Mutating an antibody Fv against a Chitinimonas thioredoxin family protein

The target is a thioredoxin family protein from Chitinimonas: MTERVLLTLFGREYCGLCQQMREELHLLAPDLNLDVIWFDIDDDDAVEARYTEMVPVLTGLGDEVICFYHLDRYKLEAYLARQSLG

The starting Fv, numbered sequentially along each chain, is: VH: QVKLVESGGGVVQPGRSLRLSCEASGFTVSSHAMHWVRQAPGKGLEWVAVISSSRGGTYYADSVKGRFTISRDNSKNTVFMQMDSLRAEDTAVYYCHRMKFGLTYTDDYWGQGTLVTVSS VL: DIQMTQSPSTLSASVGDRVTITCRASQFVYNNLAWYQQKPGKAPKLLIYKADILESGVPSRFSGSGSETHFTLTISSLQPDDVATYYCQEYVDDSFTFGQGTKVEIK

Structure prediction before any mutation:
């Protein structure tokens, strides 16, 4: 049984660094069984205030920050390993 | 076929206002970030402003912040730039630009430009 | 603010010459760098994005290289049609700064 892991990527549409992480996650998603939700922080004032200086921010369950600014594959895989134990 | 057509340029005195329009066809402006880029006569390109496809994402170059406002009207498929308190240094051709920033969007598009001349 | 510095400001070369234009950023832009070509009286045209990816329909004599803060646009064999002004632009975050431009001429 495959269980997809839900992640949320926070960023801004026009931000090159944000779109870079988005594309990297899109390429990894089939192999790592990811379901990545894109959230443009400019759509919500509270989310914008929280993440404006940190984007792109990758989060998991319960808003746990996995990494920000650059995709950290080590941290991502460590997070995924913890999810498979549940 | 994607097309961007700017309008609203003209000759105005310093301190006056103009509103530029960029009418899009072949795509929905609400689905893309849209930019204004200007070029003073004989000079290089200068980025001016961006509006994201989100509801609240606007950013401006320091040289225009507080004087220029980018907006859009999705029912008209049009991006606007309201330019207030115009100065001589705002004289330029103003381009509407849909910028390519990833592999998931197809192409980079520019309008033909509209000339704004600020002189007394 | 990110400053983008191009060199040279003007370049004259013969048809068939290899031409190199550089662009330096004052901060890390990683690979979030585009190159544009502009001919007089025309809107700019995208040549290269993500520092080294050639836009569809652009001749293969154009190439981009570099990352982080130092970038190069190369024309392997200059053609008459390449007479234009070239601009780099960063798009790493929210500033979208252009370089000042490099005018390429034929001797």
């Amino acid at each position: 049984m495959t269980e997809r892991v839900l992640l949320t990527l926070f960023g801004r549409e026009y931000c090159g660094l944000c779109q870079q992480m988005r594309e990297e996650l899109h390429l990894l998603a089939p192999d790592l069984n990811l379901d990545v939700i894109w959230f443009d922080i400019d759509d919500d004032d509270a989310v914008e205030a929280r993440y404006t200086e940190m984007v792109p921010v990758l989060t998991g369950l319960g808003d746990e920050v996995i990494c920000f600014y650059h995709l950290d594959r080590y941290k991502l895989e460590a997070y995924l390993a913890r999810q498979s134990l549940g | 076929q994607v097309k961007l057509v700017e309008s609203g340029g003209g000759v105005v005195q310093p301190g006056r206002s103009l509103r530029l329009s960029c009418e899009a066809s072949g795509f929905t402006v609400s689905s893309h970030a849209m930019h204004w880029v200007r070029q003073a006569p004989g000079k290089g390109l200068e980025w001016v402003a961006v509006i994201s496809s989100s509801r609240g994402g606007t950013y401006y170059a320091d040289s225009v912040k507080g004087r220029f406002t980018i907006s859009r009207d999705n029912s008209k498929n049009t991006v606007f730039m309201q330019m207030d308190s115009l100065r001589a240094e705002d004289t330029a051709v103003y381009y509407c630009h849909r910028m390519k920033f990833g592999l998931t969007y197809t192409d980079d598009y520019w309008g033909q430009g509209t000339l704004v001349t600020v002189s007394s | 603010d990110i400053q983008m510095t191009q060199s040279p400001s003007t370049l004259s070369a013969s048809v068939g010459d290899r031409v190199t234009i550089t662009c330096r950023a004052s901060q890390f832009v990683y690979n979030n760098l585009a190159w544009y070509q502009q001919k007089p009286g025309k809107a700019p045209k995208l040549l290269i994005y993500k520092a080294d990816i050639l836009e569809s329909g652009v001749p293969s004599r154009f190439s981009g290289s570099g990352s982080e803060t130092h970038f190069t646009l190369t024309i392997s064999s200059l053609q008459p049609d390449d007479v234009a002004t070239y601009y780099c632009q960063e798009y790493v975050d929210d500033s979208f700064t252009f370089g000042q431009g490099t005018k390429v001429e034929i001797k």

Structures and binding effects alike come from computation rather than measurement.

Round 1 makes heavy-chain G56L/G57K/F101L/G102R. G56 and G57 graze target D42, F101 rests against target E13 and Q19, and G102 grazes target E23. The variant is thought to be far less able to bind, so the starting design stays as the baseline. No reliable pose emerges. The loops may lack room for so much added bulk at once, but no single mutation can be blamed.

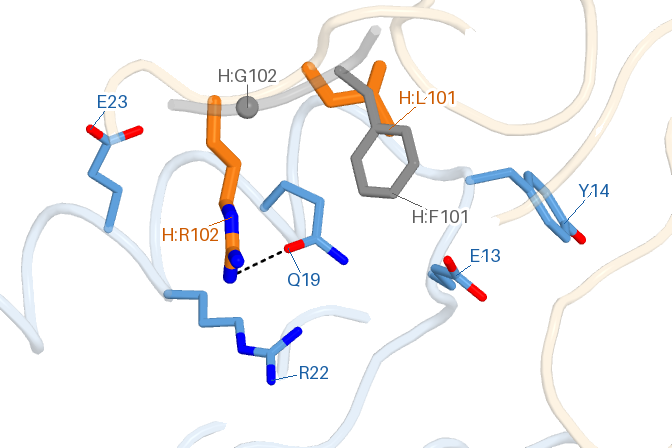
Heavy-chain F101L/G102R near target E13, Y14, Q19 and E23, with old side chains gray, new ones orange and target residues blue. Dashes in these pictures mark polar contacts in a single prediction; the text counts only contacts that most of the models share.

Round 2 makes heavy-chain S31Y/H32Y/V50M/Y59H. S31 and H32 lightly touch target E13. V50 and Y59 lie against target Y14, and Y59 also contacts and hydrogen-bonds to target R12. Due to these mutations, the predicted interaction is badly undermined, and they are dropped. The Fv cannot be placed with confidence, so a disturbed fit around target Y14 is only one possible cause.

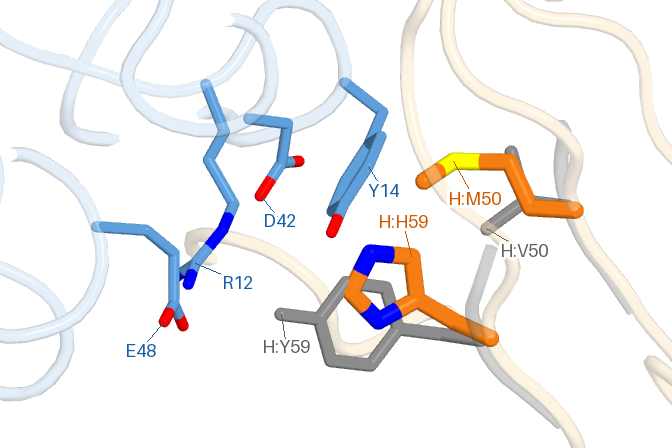
Heavy-chain V50M/Y59H, overlaid on the earlier pose, near target R12 and Y14.

Round 3 makes light-chain D93L, at a CDR-L3 aspartate that only skims target Y14, C15 and G16. Against the target, D93L is predicted to make for a better binder, and it enters the baseline. The leucine packs against target L17, although heavy-chain F101 loses contact with target E13 and Q19. The gain probably comes from exchanging a charge with no clear partner for a nonpolar side chain that helps cover a target leucine.

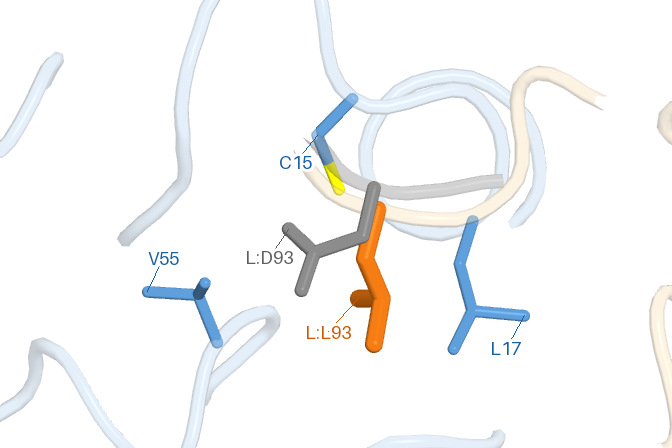
Light-chain D93L with target C15, L17 and V55.

Round 4 combines heavy-chain R55G/G102L/L103Y with light-chain F96V. R55 has a backbone hydrogen bond to target D43, and G102 grazes target Q19. L103 lies on target E23 and H26, and F96 on target Y14. The variant is expected to bind far less well and is set aside. There is no dependable pose to inspect, though a valine in place of the F96 ring may leave target Y14 poorly covered.

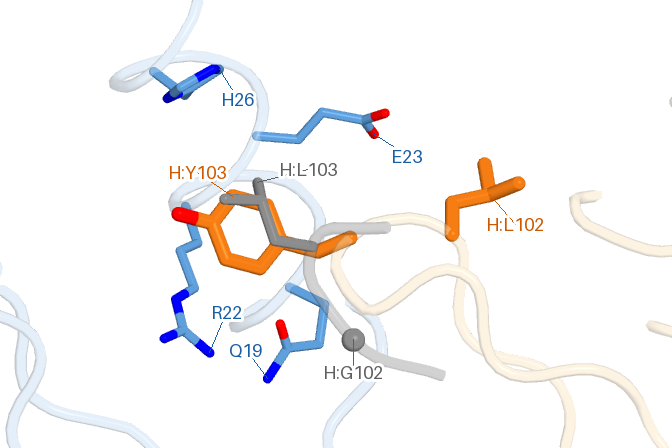
Heavy-chain G102L/L103Y with target Q19, R22, E23 and H26.

Round 5 makes heavy-chain L103Y alone, where the CDR-H3 leucine meets E23 and H26 on a target helix. With this mutation the predicted interaction is essentially undisturbed, and the baseline keeps leucine. The tyrosine lies along target R22, E23 and H26, with a hydrogen bond to H26 and a backbone hydrogen bond to target Q19. Light-chain V92 loses its packing against target L17, which may offset these gains. L103Y alone therefore seems not to explain round 4.

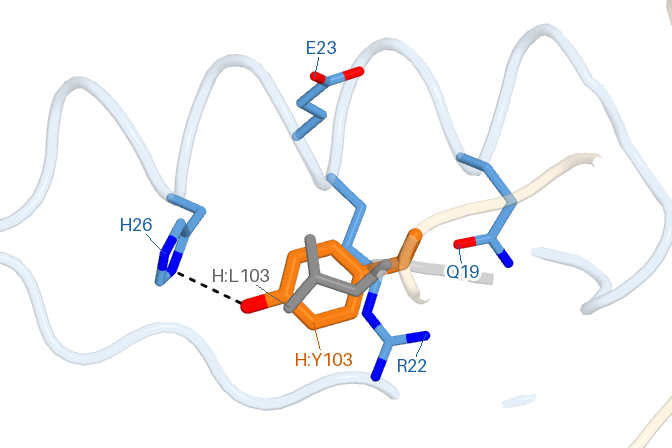
Heavy-chain L103Y with target Q19, R22, E23 and H26.

Round 6 combines heavy-chain G57F/Y105W with light-chain Y91D. G57 grazes target D42, and Y105 rests on target E23. Y91 sits against target G16, and their backbones share a hydrogen bond. The set is predicted to make for a much worse binder and is not kept. No trustworthy pose results. Aspartate could still form the backbone bond, so a likelier cost is replacing a ring with a charge beside the glycine, though the heavy-chain mutations may contribute.

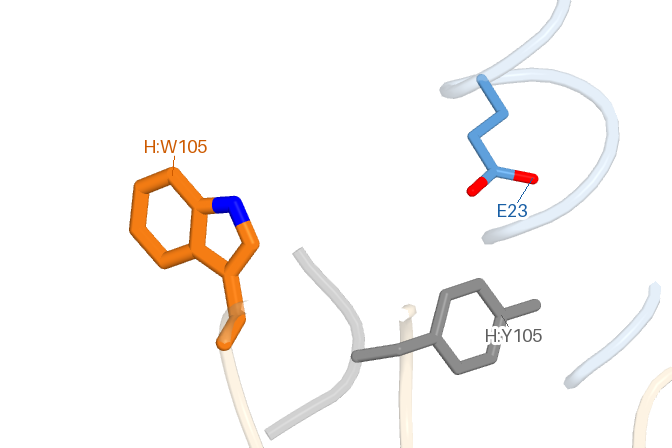
Heavy-chain Y105W, overlaid on the earlier pose, near target E23.

Round 7 combines heavy-chain S54R/L103I with light-chain K50G/L93I. S54 nestles against target D40 and D42, L103 against target E23 and H26, and L93 against target L17, while K50 forms a salt bridge with target E23. The variant is thought to be much less able to bind, and the baseline stands. R54 gains a salt bridge to target D43, but heavy-chain R55 loses its backbone bond to that residue. G50 has no stable contact, and both isoleucines only brush the target. The lost salt bridge and looser packing plausibly outweigh the new charge pair.

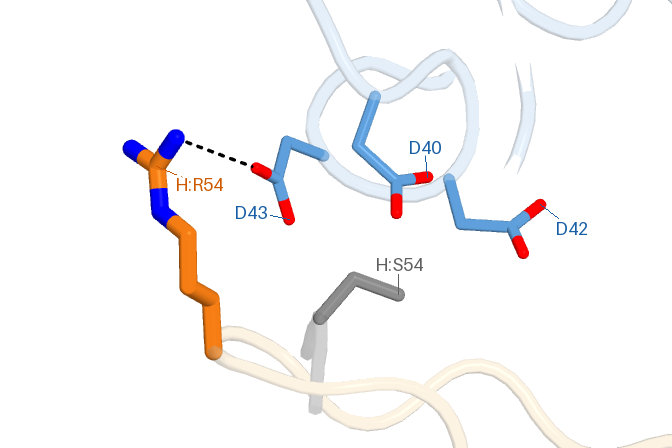
Heavy-chain S54R with target D40, D42 and D43.

Round 8 combines heavy-chain G57I/Y105P with light-chain D94F/F96L. G57 grazes target D42 and Y105 meets target E23, while D94 skims target Y14 and F96 packs against it. Due to these mutations, the modelled interaction is severely undermined, and none is retained. The pose is uncertain. Proline may distort CDR-H3, and leucine may suit target Y14 less well than an aromatic ring does.

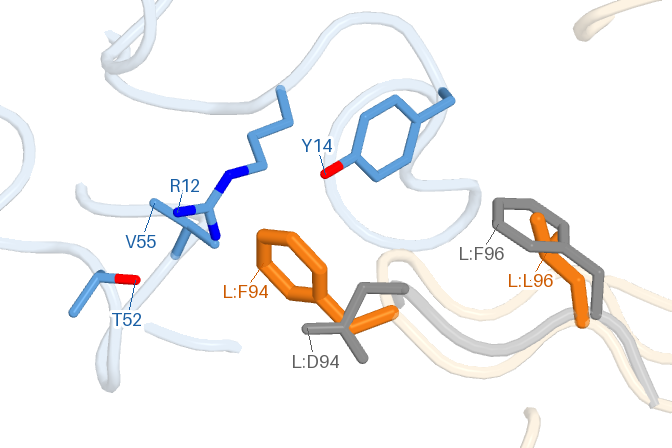
Light-chain D94F/F96L, overlaid on the earlier pose, near target R12, Y14 and V55.

Round 9 combines heavy-chain G57P with light-chain Y91Q/F96S. G57 lightly touches target D42, while the rings of Y91 and F96 cover target G16 and Y14 respectively. The combination is predicted to make for a far worse binder and is discarded. It yields no convincing pose. Removing both rings may strip the packing from this stretch of the target, and proline could also strain CDR-H2.

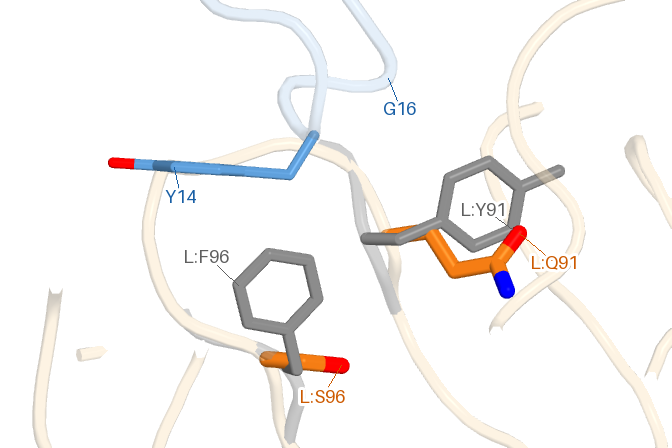
Light-chain Y91Q/F96S, overlaid on the earlier pose, near target Y14 and G16.

Round 10 makes heavy-chain G57K/Y59I/F101Y/L103Y. In the baseline, G57 grazes target D42, Y59 contacts target R12 and Y14, F101 rests on target Y14, and L103 meets target E23 and H26. The variant is thought to be better able to bind and becomes the baseline.

K57 forms a salt bridge with target D42, despite lying near the like charge of target R12. I59 gives up the hydrogen bond to R12 but stays on target Y14, and Y101 spans target Y14 and Q19. Y103 packs against target E23 and makes a backbone hydrogen bond to it. Heavy-chain S54 gains hydrogen bonds to target D40 and D43, while heavy-chain R55 trades its backbone bond to D43 for packing. A closer match to this acidic patch may explain the gain, though no mutation is isolated. G57K also appears in round 1, so its companions seem to matter.

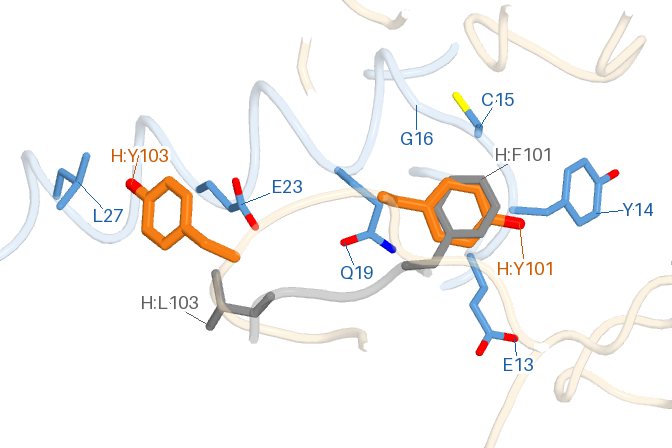
Heavy-chain F101Y/L103Y with target E13, Y14, Q19 and E23.

Round 11 combines heavy-chain S53N with light-chain N32S/D94N. S53 hydrogen-bonds to target E13 through backbone and side chain, N32 sits against target G16, and D94 skims target Y14. Due to these mutations, the predicted interaction is reinforced, and all are carried forward.

N53 loses the backbone bond but both packs against and hydrogen-bonds to target E13, while S32 and N94 touch what their predecessors did. Heavy-chain A33 shifts its packing from target E13 to Y14, heavy-chain Y101 reaches target E13, and light-chain K50 gains a hydrogen bond to target Q20. Heavy-chain T104 lets go of target E23. The benefit may lie in this resettling, or in shedding a negative charge near an acidic target.

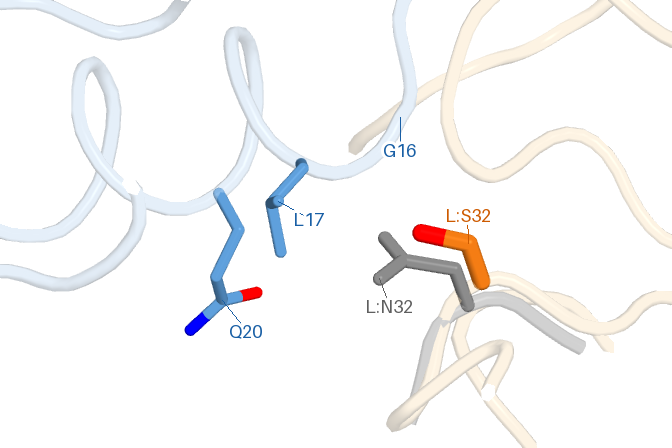
Light-chain N32S with target G16, L17 and Q20.

Round 12 makes heavy-chain T104D, at a CDR-H3 threonine that now has no stable target contact. T104D is predicted to make for an essentially unchanged binder, and the baseline keeps threonine. The aspartate finds no steady partner either, which probably explains the indifference, even though heavy-chain A33 and Y101 lose packing against target Y14 and E13 respectively.

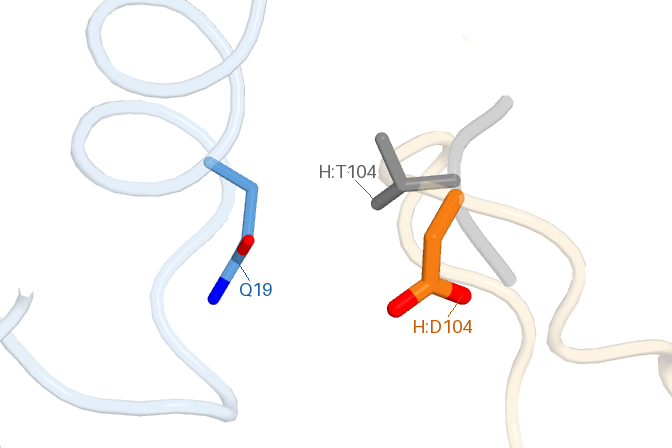
Heavy-chain T104D with target Q19.

Round 13 combines heavy-chain S54H/Y105Q with light-chain N31D/Y91F. S54 hydrogen-bonds to target D40 and D43, Y105 has no consistent contact, N31 hydrogen-bonds to target Q20, and Y91 holds target G16. The variant is expected to be far less able to bind and is dropped. F91 preserves the G16 contacts and Q105 stays unengaged. H54 merely packs against target D43, and D31 only grazes target Q20. Light-chain K50 also loses its bond to Q20, and heavy-chain Y101 leaves target Q19. The lost hydrogen bonds are a likely cause, which new contacts at target H26 and H70 apparently cannot offset.

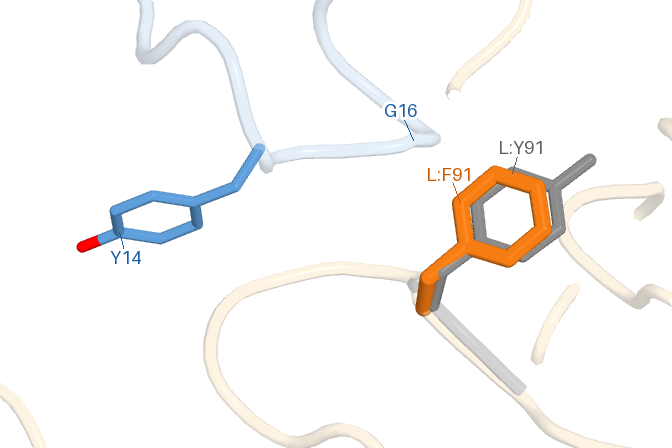
Light-chain Y91F with target Y14 and G16.

Round 14 combines heavy-chain S31R/S54R with light-chain Y30F/L93Y. S31 grazes target E13, and S54 sits among target D40, D42 and D43. Y30 and L93 both lie on target L17, and Y30 also meets target H70. Due to these mutations, the computed interaction is greatly undermined, and the baseline is unchanged. No reliable pose is found. Arginine may disrupt the close hydrogen bonding of S54, and tyrosine may be too large to replace L93.

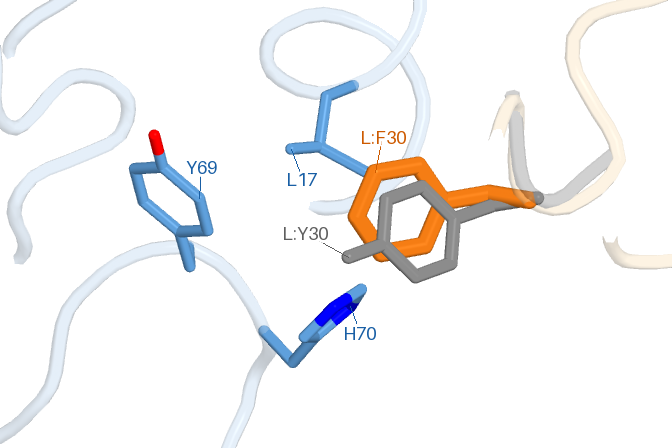
Light-chain Y30F, overlaid on the earlier pose, near target L17, Y69 and H70.

Round 15 combines heavy-chain H32K/R55E/Y105L with light-chain S32Q. H32 skims target E13, Y105 has no stable contact, and S32 rests on target G16. R55 hydrogen-bonds to the backbone of target D42, packs against D43 and forms a salt bridge with D45. The set is predicted to make for a much worse binder and is not adopted. The pose is unresolved, but repulsion between the new glutamate and the target aspartates is a plausible contributor.

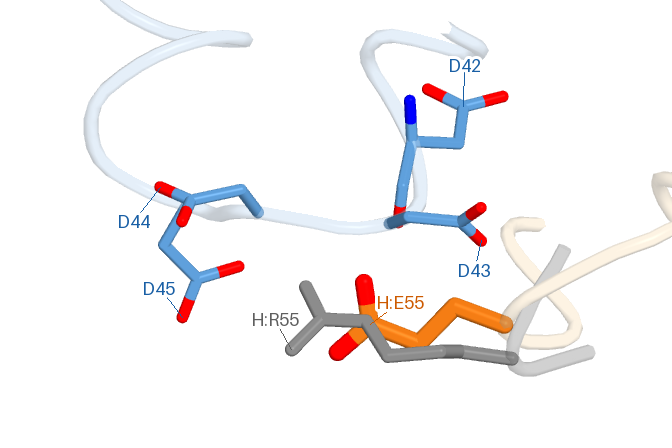
Heavy-chain R55E with target D42, D43, D44 and D45.

The best design overall carries heavy-chain S53N/G57K/Y59I/F101Y/L103Y and light-chain N32S/D93L/D94N. It is predicted to bind far better than the start, with moderate confidence in the modelled interface.

Its sequence is: VH: QVKLVESGGGVVQPGRSLRLSCEASGFTVSSHAMHWVRQAPGKGLEWVAVISNSRGKTIYADSVKGRFTISRDNSKNTVFMQMDSLRAEDTAVYYCHRMKYGYTYTDDYWGQGTLVTVSS VL: DIQMTQSPSTLSASVGDRVTITCRASQFVYNSLAWYQQKPGKAPKLLIYKADILESGVPSRFSGSGSETHFTLTISSLQPDDVATYYCQEYVLNSFTFGQGTKVEIK

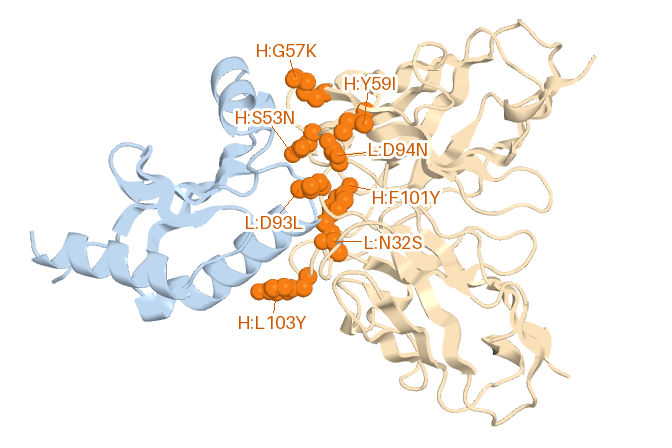
The final complex, with the target pale blue, the Fv pale orange and side chains that differ from the start as orange spheres.

The predictions favor a binder that covers the target from Y14 to L17 with aromatic and nonpolar side chains. Light-chain F96 and heavy-chain I59 and Y101 surround target Y14. Light-chain Y91 and the small S32 meet target G16, with backbone hydrogen bonds from light-chain Y91 and V92 anchoring this stretch. Light-chain Y30 and L93 cover target L17, and that leucine substitution is the only gain traced to a single mutation.

Around this core, the predictions favor polar and positive partners: heavy-chain A33 and N53 hydrogen-bonding to target E13, a small hydrogen-bonding serine at heavy-chain 54, and heavy-chain R55 and K57 facing the target aspartates from D40 to D45. Light-chain N31 and K50 engage target Q20, while K50 and heavy-chain Y103 meet target E23. Heavy-chain 103 accepts leucine or tyrosine, and 104 threonine or aspartate. The changes to avoid are losing the rings at light-chain 91 and 96, enlarging heavy-chain S54, and removing the positive charge of heavy-chain R55 or light-chain K50, although each of these cautions rests on mutations made in combination.